# Designing a minibinder against a UBN2_3 domain-containing protein

The target is a UBN2_3 domain-containing protein from Pentapetalae.

Target sequence: MTNIKNWKFITLDIFGKNYLSWILDVKLHLSAKKLRHTIEEENIASNEERVTALIFLRHHIDDGLKYEYRTVENPLELWQNLNDRFEHLKVVVLPKALNDWSQLRLK

Starting binder sequence: SLREARRRRLNRLLSQYFAKREELGDLMEAIEAAEEDGDDDEADRLIEELMDVASEIDEIFAAIMDVVGQ

Predicted starting complex, target first:
């Protein structure tokens, strides 16, 4: 695996404005640390691996999100909660944009 | 007219969004191929491009949200 040089460090915005970039950055960093499995379903990560990944995730999200999810102690749970929160925006926004566009295309 | 301008903006944004998502997928495949070939320099270059494309997708999505009132 190649060295992850020149890679920007990304902190997740409170409104998810950089959500896709953050998702990819986290996956790449965890892969480089051999911790990718800590955010996969039904993983067998050790407690040390889970704590390490959790600290990484919390360090790379907005302080408001860190506070909101302060009681979450499992990196997979934190990861899933954040994904659910910001993927919901795509599920709502993209169908609405397509519907608005379709209402206008015949005019 | 304002309706025509909004329609053209939505059309442009939606087209850009899906085209960039396709470019992202192509980059992910290219990264896998470079890693399989052991070409670490090419993989690093492609990852940098991947992150640039991801940033563009985030910006386009934010613009779509603004148009639809989110």

All structures and outcomes here come from computational prediction, and none has been tested experimentally.

## Hydrophobic contacts on both binder helices

The first step makes the replacements L10→N/L24→W/F61→D in the starting binder, our initial reference. Its L10 rests on target A97, D100 and W101, its L24 on target L20, and its F61 on target L89, K90, V93 and L94. The combination is predicted to be severely damaging. No reliable binding pose emerges, perhaps because two hydrophobic contacts turn polar while a third becomes much bulkier.

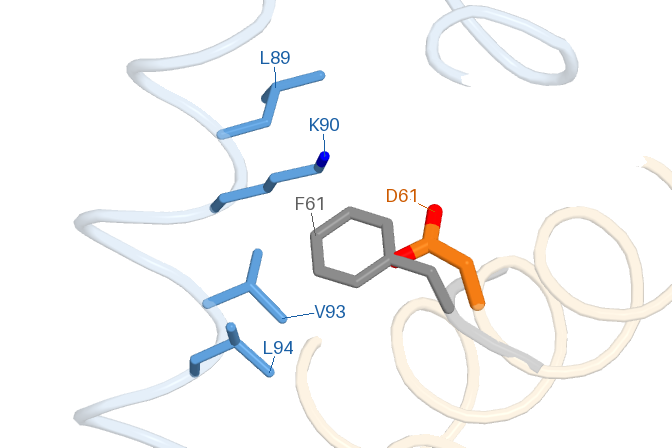
F61→D is overlaid on the earlier design's pose by target L89, K90, V93 and L94, with the old side chain gray, the new one orange and target residues blue. Each close-up shows one of several predicted models, with close polar atoms joined by dashes; a bond that most other predictions lack is treated as absent in the text.

Y17→F/L24→F/M51→Q alters the binder's contacts with target L94 (from Y17), L20 (from L24) and S21, L24, D25 and L28 (from M51). It ranks far lower than the reference, again with an uncertain pose. Glutamine may suit the target's leucines less well than methionine, though either new phenylalanine could also contribute.

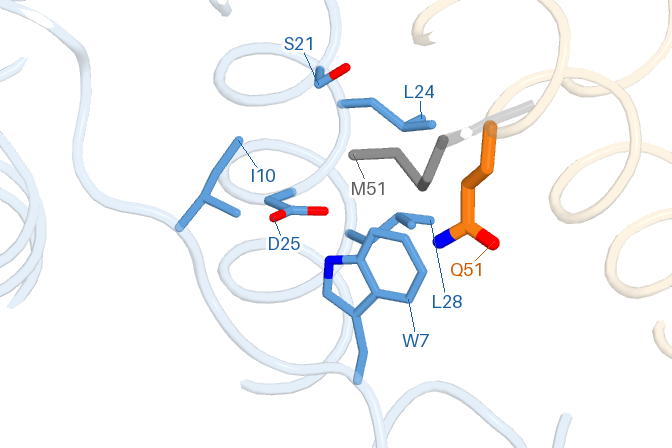
M51→Q is shown with target W7, I10, S21, L24, D25 and L28.

In L10→A/A54→M/Q70→N, the binder trims the leucine beside target W101, enlarges the alanine against target L20 and changes a terminal residue with no stable contact. This is expected to hurt badly. Without a trustworthy pose, lost packing at position 10 and crowding at 54 are only plausible explanations.

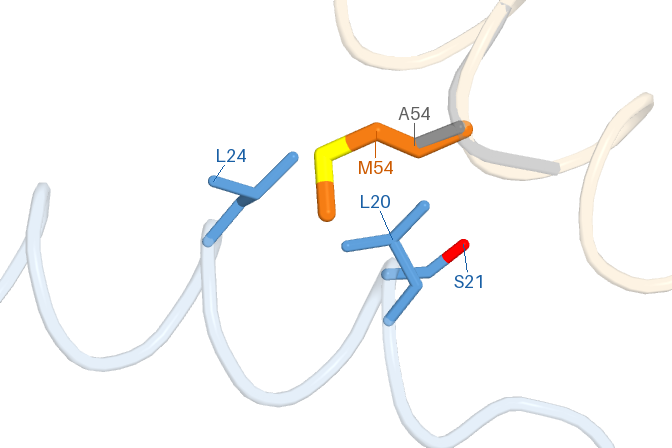
A54→M is overlaid on the earlier design's pose near target L20, S21 and L24.

Next comes L14→F/V53→A/M65→A. Binder L14 lies against target A97, L98 and W101, V53 has no lasting contact, and M65 meets target V93. The variant scores far below the reference. F14 keeps target A97 and L98 but loses W101, and A65 only grazes V93. Binder L10 also leaves target D100, while R3 gains target L104. A rigid ring may fit poorly where leucine sat, although its effect is not isolated.

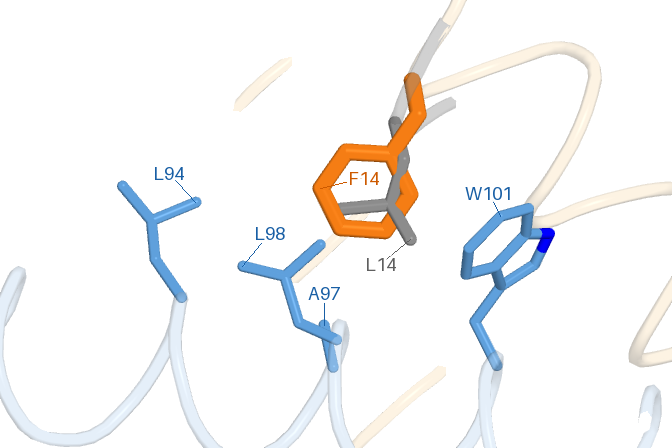
L14→F is shown among target L94, A97, L98 and W101.

## Around target L20, S21 and L28

L24→F/A54→V enlarges two binder side chains that both touch target L20. The pair is predicted to be strongly deleterious, and the binder cannot be placed with confidence. Extra bulk around the same target leucine may keep the surfaces from closing together.

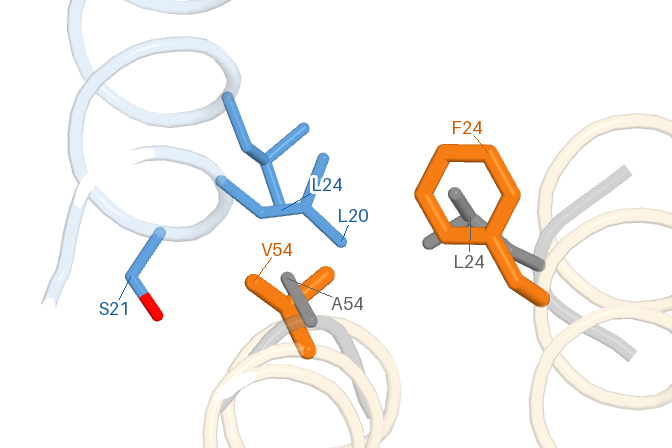
A54→V and L24→F are shown with target L20, S21 and L24.

The step E35→A/S55→D/M65→E involves binder E35, which has no regular partner, S55, which makes a backbone hydrogen bond with target S21, and M65, which covers target V93. It ranks far lower and yields no dependable pose. A likely cost is bringing carboxylates, which prefer water, into close contact with uncharged target residues.

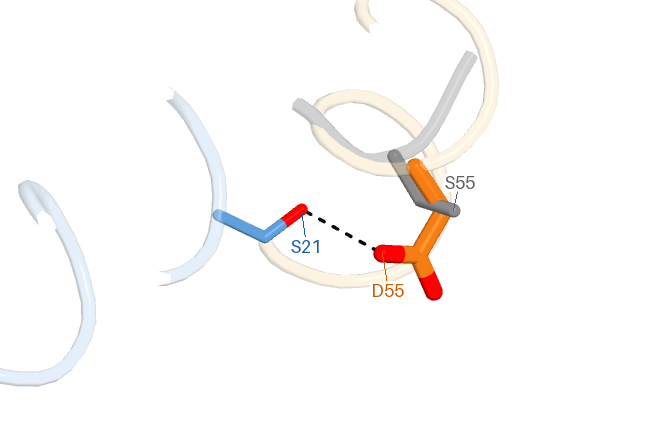
S55→D is shown beside target S21.

With D40→Q/I57→F, the binder changes an aspartate that brushes target M1 and an isoleucine lying on target L20. The result scores below the reference. Q40 has no stable contact, and F57 still meets target L20. Binder R6, R7 and F18 gain target L104, R105 and L94 respectively, but M51 loses target S21 and F61 loses L94. The larger ring may shift how the helices sit.

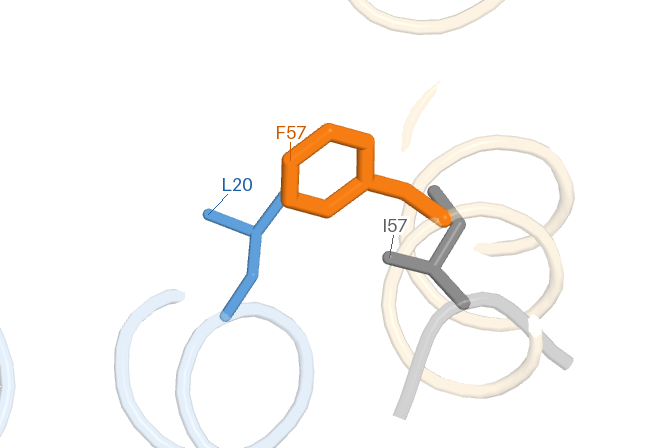
I57→F is shown against target L20.

D40→N/I47→D changes the same binder aspartate along with I47, which nestles against target W7 and L28. This is predicted to be damaging. N40 finds no partner, and D47 retains only a faint contact with target L28. A short, charged side chain is probably a poor cover for this hydrophobic patch.

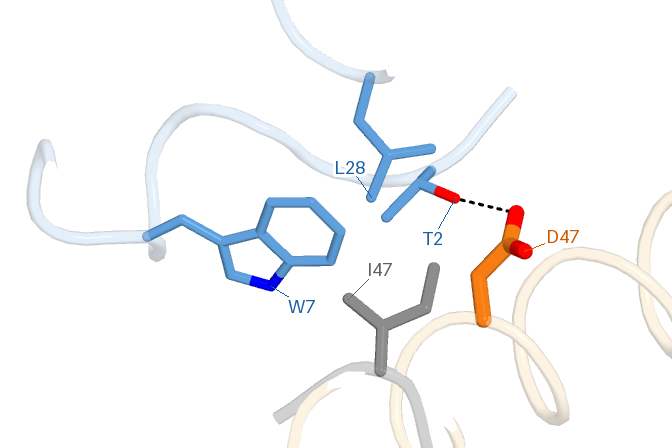
I47→D is shown with target T2, W7 and L28.

## Target W101 and the edges of the interface

In N11→G/G69→A, binder N11 starts out packed against and hydrogen-bonded to target W101, while G69 has no steady contact. The pair is predicted to be advantageous and becomes the reference. G11 only skims the tryptophan, and A69 gains no partner, so the contacts do not explain the improvement. Glycine might give the target ring room, or alanine might steady the end of the binder's second helix. Either way, the hydrogen bond appears dispensable.

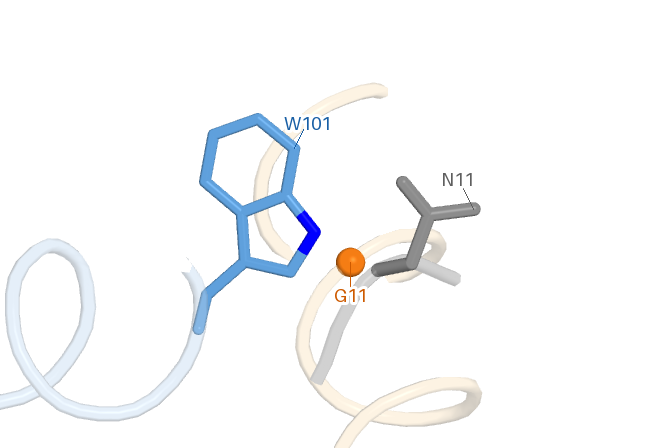
N11→G is shown beside target W101.

Building on G11 and A69, L24→I/E48→Q changes the binder leucine on target L20 and a glutamate that just reaches target T2. It is expected to hurt considerably. I24 leaves target L20 and lightly touches target L24, while Q48 has no lasting contact. Binder I47 loses target L28, and a new salt bridge from R6 to target D100 fails to compensate. Isoleucine branches closer to the backbone than leucine, so shape may matter here as well as hydrophobicity.

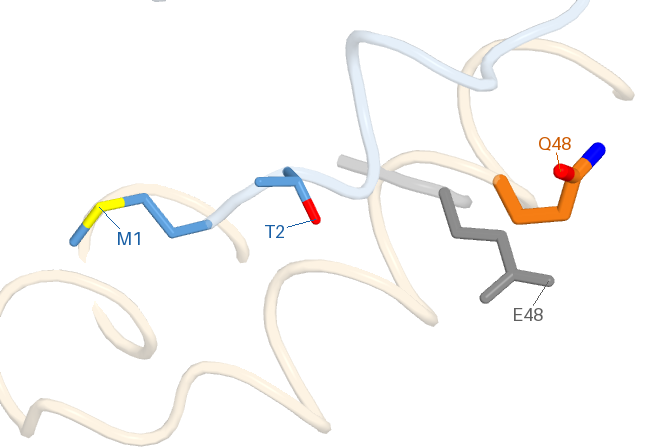
E48→Q is shown near target M1 and T2.

R3→K/E48→D/A54→T involves binder R3, which has no stable contact in this reference, E48 near target T2, and A54 on target L20. The variant ranks far lower. K3 and D48 lightly touch target L104 and T2 respectively. T54 stays on target L20, but binder L24 loses that residue and M51 loses target S21 and D25. As with methionine and valine, anything larger than alanine at 54 may push its neighbours away from the target.

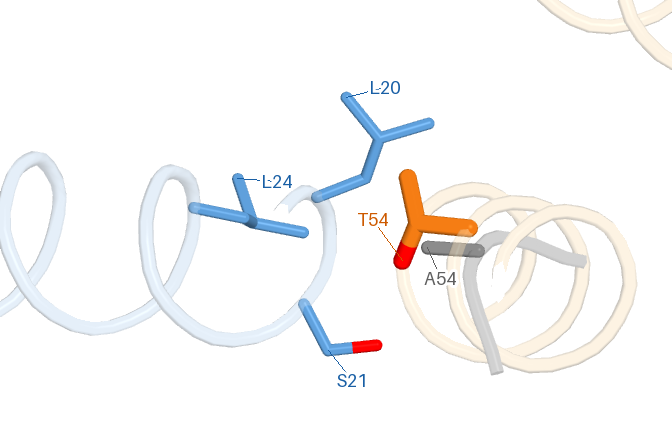
A54→T is shown with target L20, S21 and L24.

L10→A/E48→P removes the binder leucine spanning target A97, D100 and W101, along with the glutamate near target T2. The prediction is deleterious. A10 barely reaches target A97 and P48 has no steady partner, although binder R8 picks up target L104. Both the lost packing and a proline's disruption of the helix could contribute.

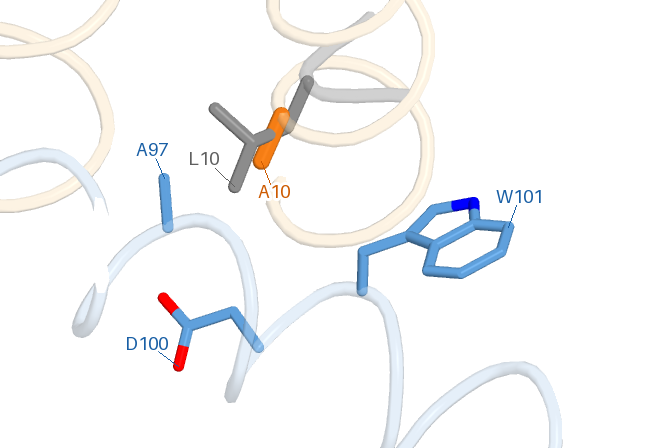
L10→A is shown with target A97, D100 and W101.

## Target K17 and the helix carrying V93

E48→F/D58→R pairs that peripheral binder glutamate with D58, which nests against target K17, N18 and L20 and hydrogen-bonds to S21 and the backbone of L20 and S21. This step scores far below the reference, with no credible pose. Aspartate is well suited to accepting hydrogen bonds at the start of a target helix. Arginine probably cannot fill that role, and would bring positive charge close to target K17.

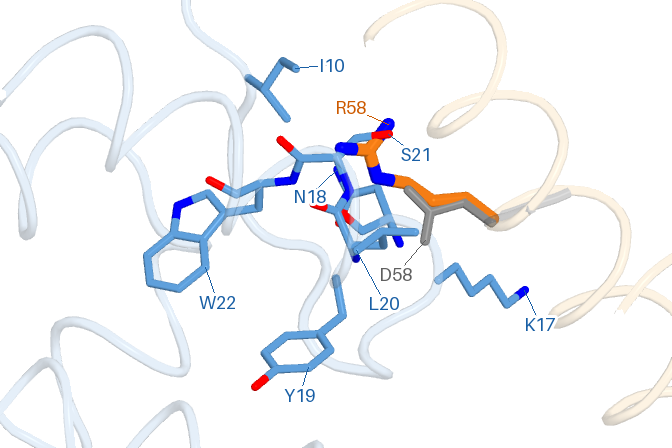
D58→R is overlaid on the earlier design's pose among target K17, N18, Y19, L20 and S21.

L10→V/I57→M keeps hydrophobic side chains where binder L10 meets target A97, D100 and W101 and where I57 meets target L20. It ranks lower. M57 preserves its contact, but V10 holds only target A97. Binder R21 is no longer near the like-charged target K90, which is not enough to help. Valine, like alanine, seems too short to reach target W101.

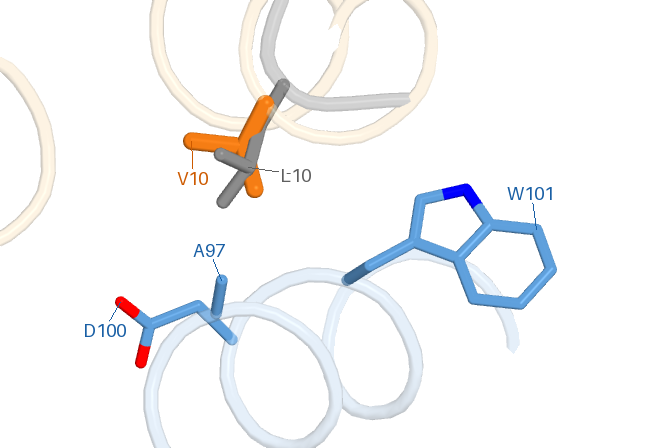
L10→V is shown with target A97, D100 and W101.

In F61→I/I64→L, binder F61 initially covers target K90, V93 and L94, while I64 brushes V93 and A97. The pair is predicted to be damaging. L64 keeps those light contacts, but I61 has no stable ones. Packing also rearranges further away: binder L24 moves from target L20 to L24, I47 moves from target L28 to W7, and L50 loses target L24. Binder R6 gains a salt bridge with target D100. The broad phenyl ring may be what anchors this end of the helix.

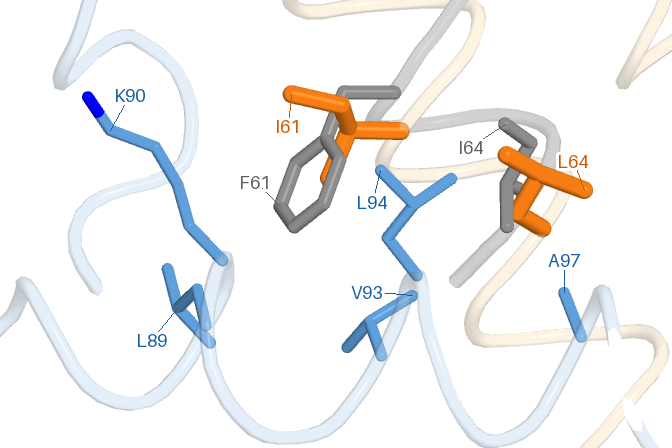
F61→I and I64→L are shown with target L89, K90, V93, L94 and A97.

E48→S/A62→V/M65→A changes binder E48 at the fringe of target T2, A62 with no regular contact, and M65 on target V93. The combination is predicted to be beneficial, and all three replacements enter the reference. S48 has no steady partner, V62 now leans on target K17, and A65 still meets target V93. Valine against the lysine's hydrocarbon stem is a plausible gain, though it is not tested alone. Since M65→A also appeared with L14→F/V53→A, that earlier loss probably owed more to its companions.

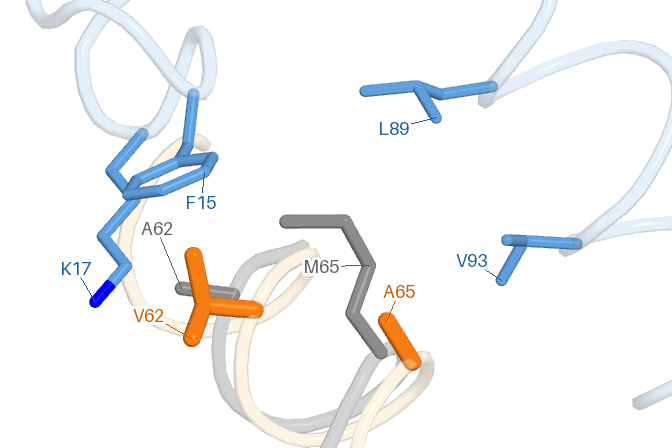
M65→A and A62→V are shown with target F15, K17, L89 and V93.

## Along target L94 to W101

On this reference, L10→G/F18→V strips the binder side chain touching target D100 and W101 and shrinks a phenylalanine with no stable contact. It is expected to hurt. Neither new residue holds on to the target, while binder R7 loses target R105 and L14 loses A97. Glycine probably leaves a gap and may also loosen the helix.

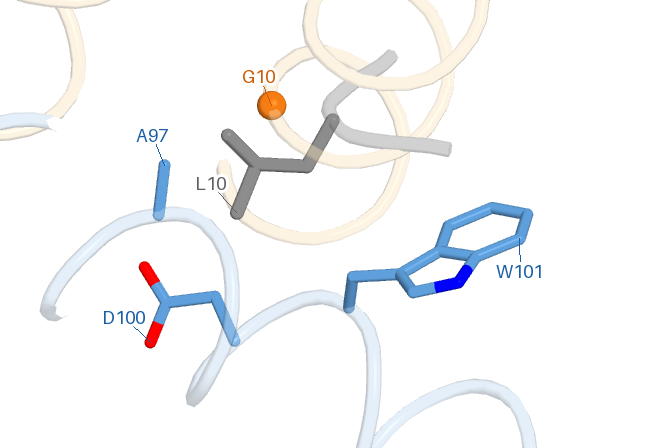
L10→G is shown with target A97, D100 and W101.

F18→Y/I64→T adds a hydroxyl to that binder phenylalanine and replaces an isoleucine skimming target V93, L94 and A97. The pair is predicted to be neutral, so the reference stays. Y18 grazes target L94 and T64 settles on V93, while binder L14 loses target W101 and M51 loses W7. The gains and losses may roughly cancel.

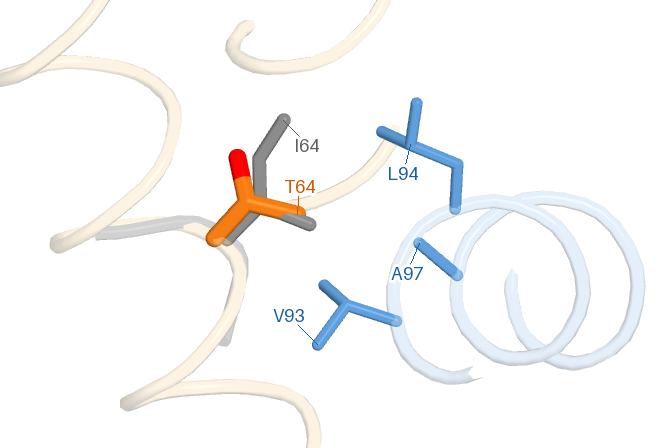
I64→T is shown with target V93, L94 and A97.

R6→Q/Y17→I replaces a binder arginine that lightly touches target D100 and the tyrosine resting on target L94. It scores far below the reference. Q6 only brushes target L104, I17 has no lasting contact, and binder F61 also loses target L94. Tyrosine may both cover that leucine and support F61, though losing a positive charge near target D100 could matter too.

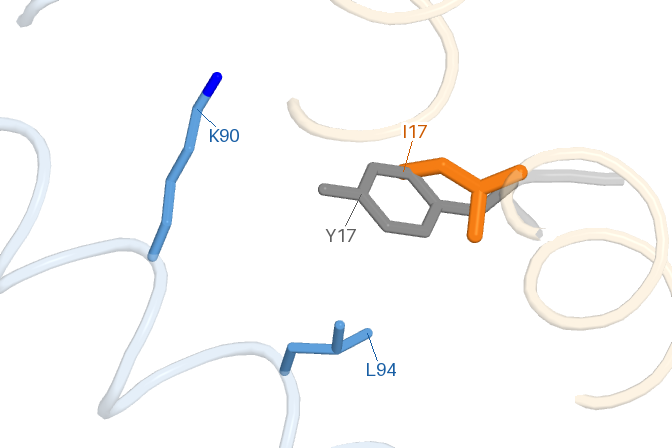
Y17→I is shown near target K90 and L94.

## What the target asks of a binder

The best design carries N11→G/E48→S/A62→V/M65→A/G69→A. It ranks far higher than the starting binder, and its interface is predicted with confidence.

Final binder sequence: SLREARRRRLGRLLSQYFAKREELGDLMEAIEAAEEDGDDDEADRLISELMDVASEIDEIFVAIADVVAQ

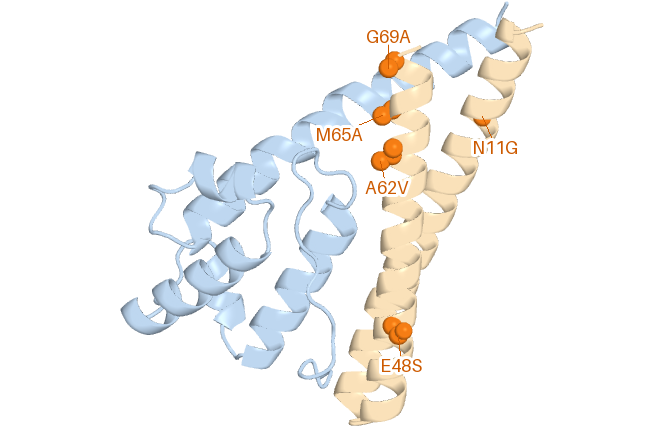
The final complex shows the target in pale blue and the binder in pale orange, with side chains that differ from the start as orange spheres.

Every step combines replacements, so preferences at single positions remain inferences. Along the target helix running through V93 and W101, the predictions favor hydrophobic side chains with enough reach: leucines at binder positions 10 and 14 against target W101, and tyrosine at 17 and phenylalanine at 61 around target L94. Small residues can serve at binder 11 and 65.

Around target L20, they favor a close fit from binder L24, A54 and I57, with M51 and I47 covering target L24 and L28. The polar anchor is binder D58, which joins S55 in hydrogen bonding around target S21, while V62 adds packing on target K17.

The predictions weigh against shortening binder L10, enlarging A54, reshaping L14, L24 or I57, and giving up the rings at 17 and 61. They also disfavor acidic residues at binder 47, 55, 61 and 65 and a positive charge at 58. Extra contacts at the rim, even salt bridges, are not expected to make up for disturbed packing in the core of the interface.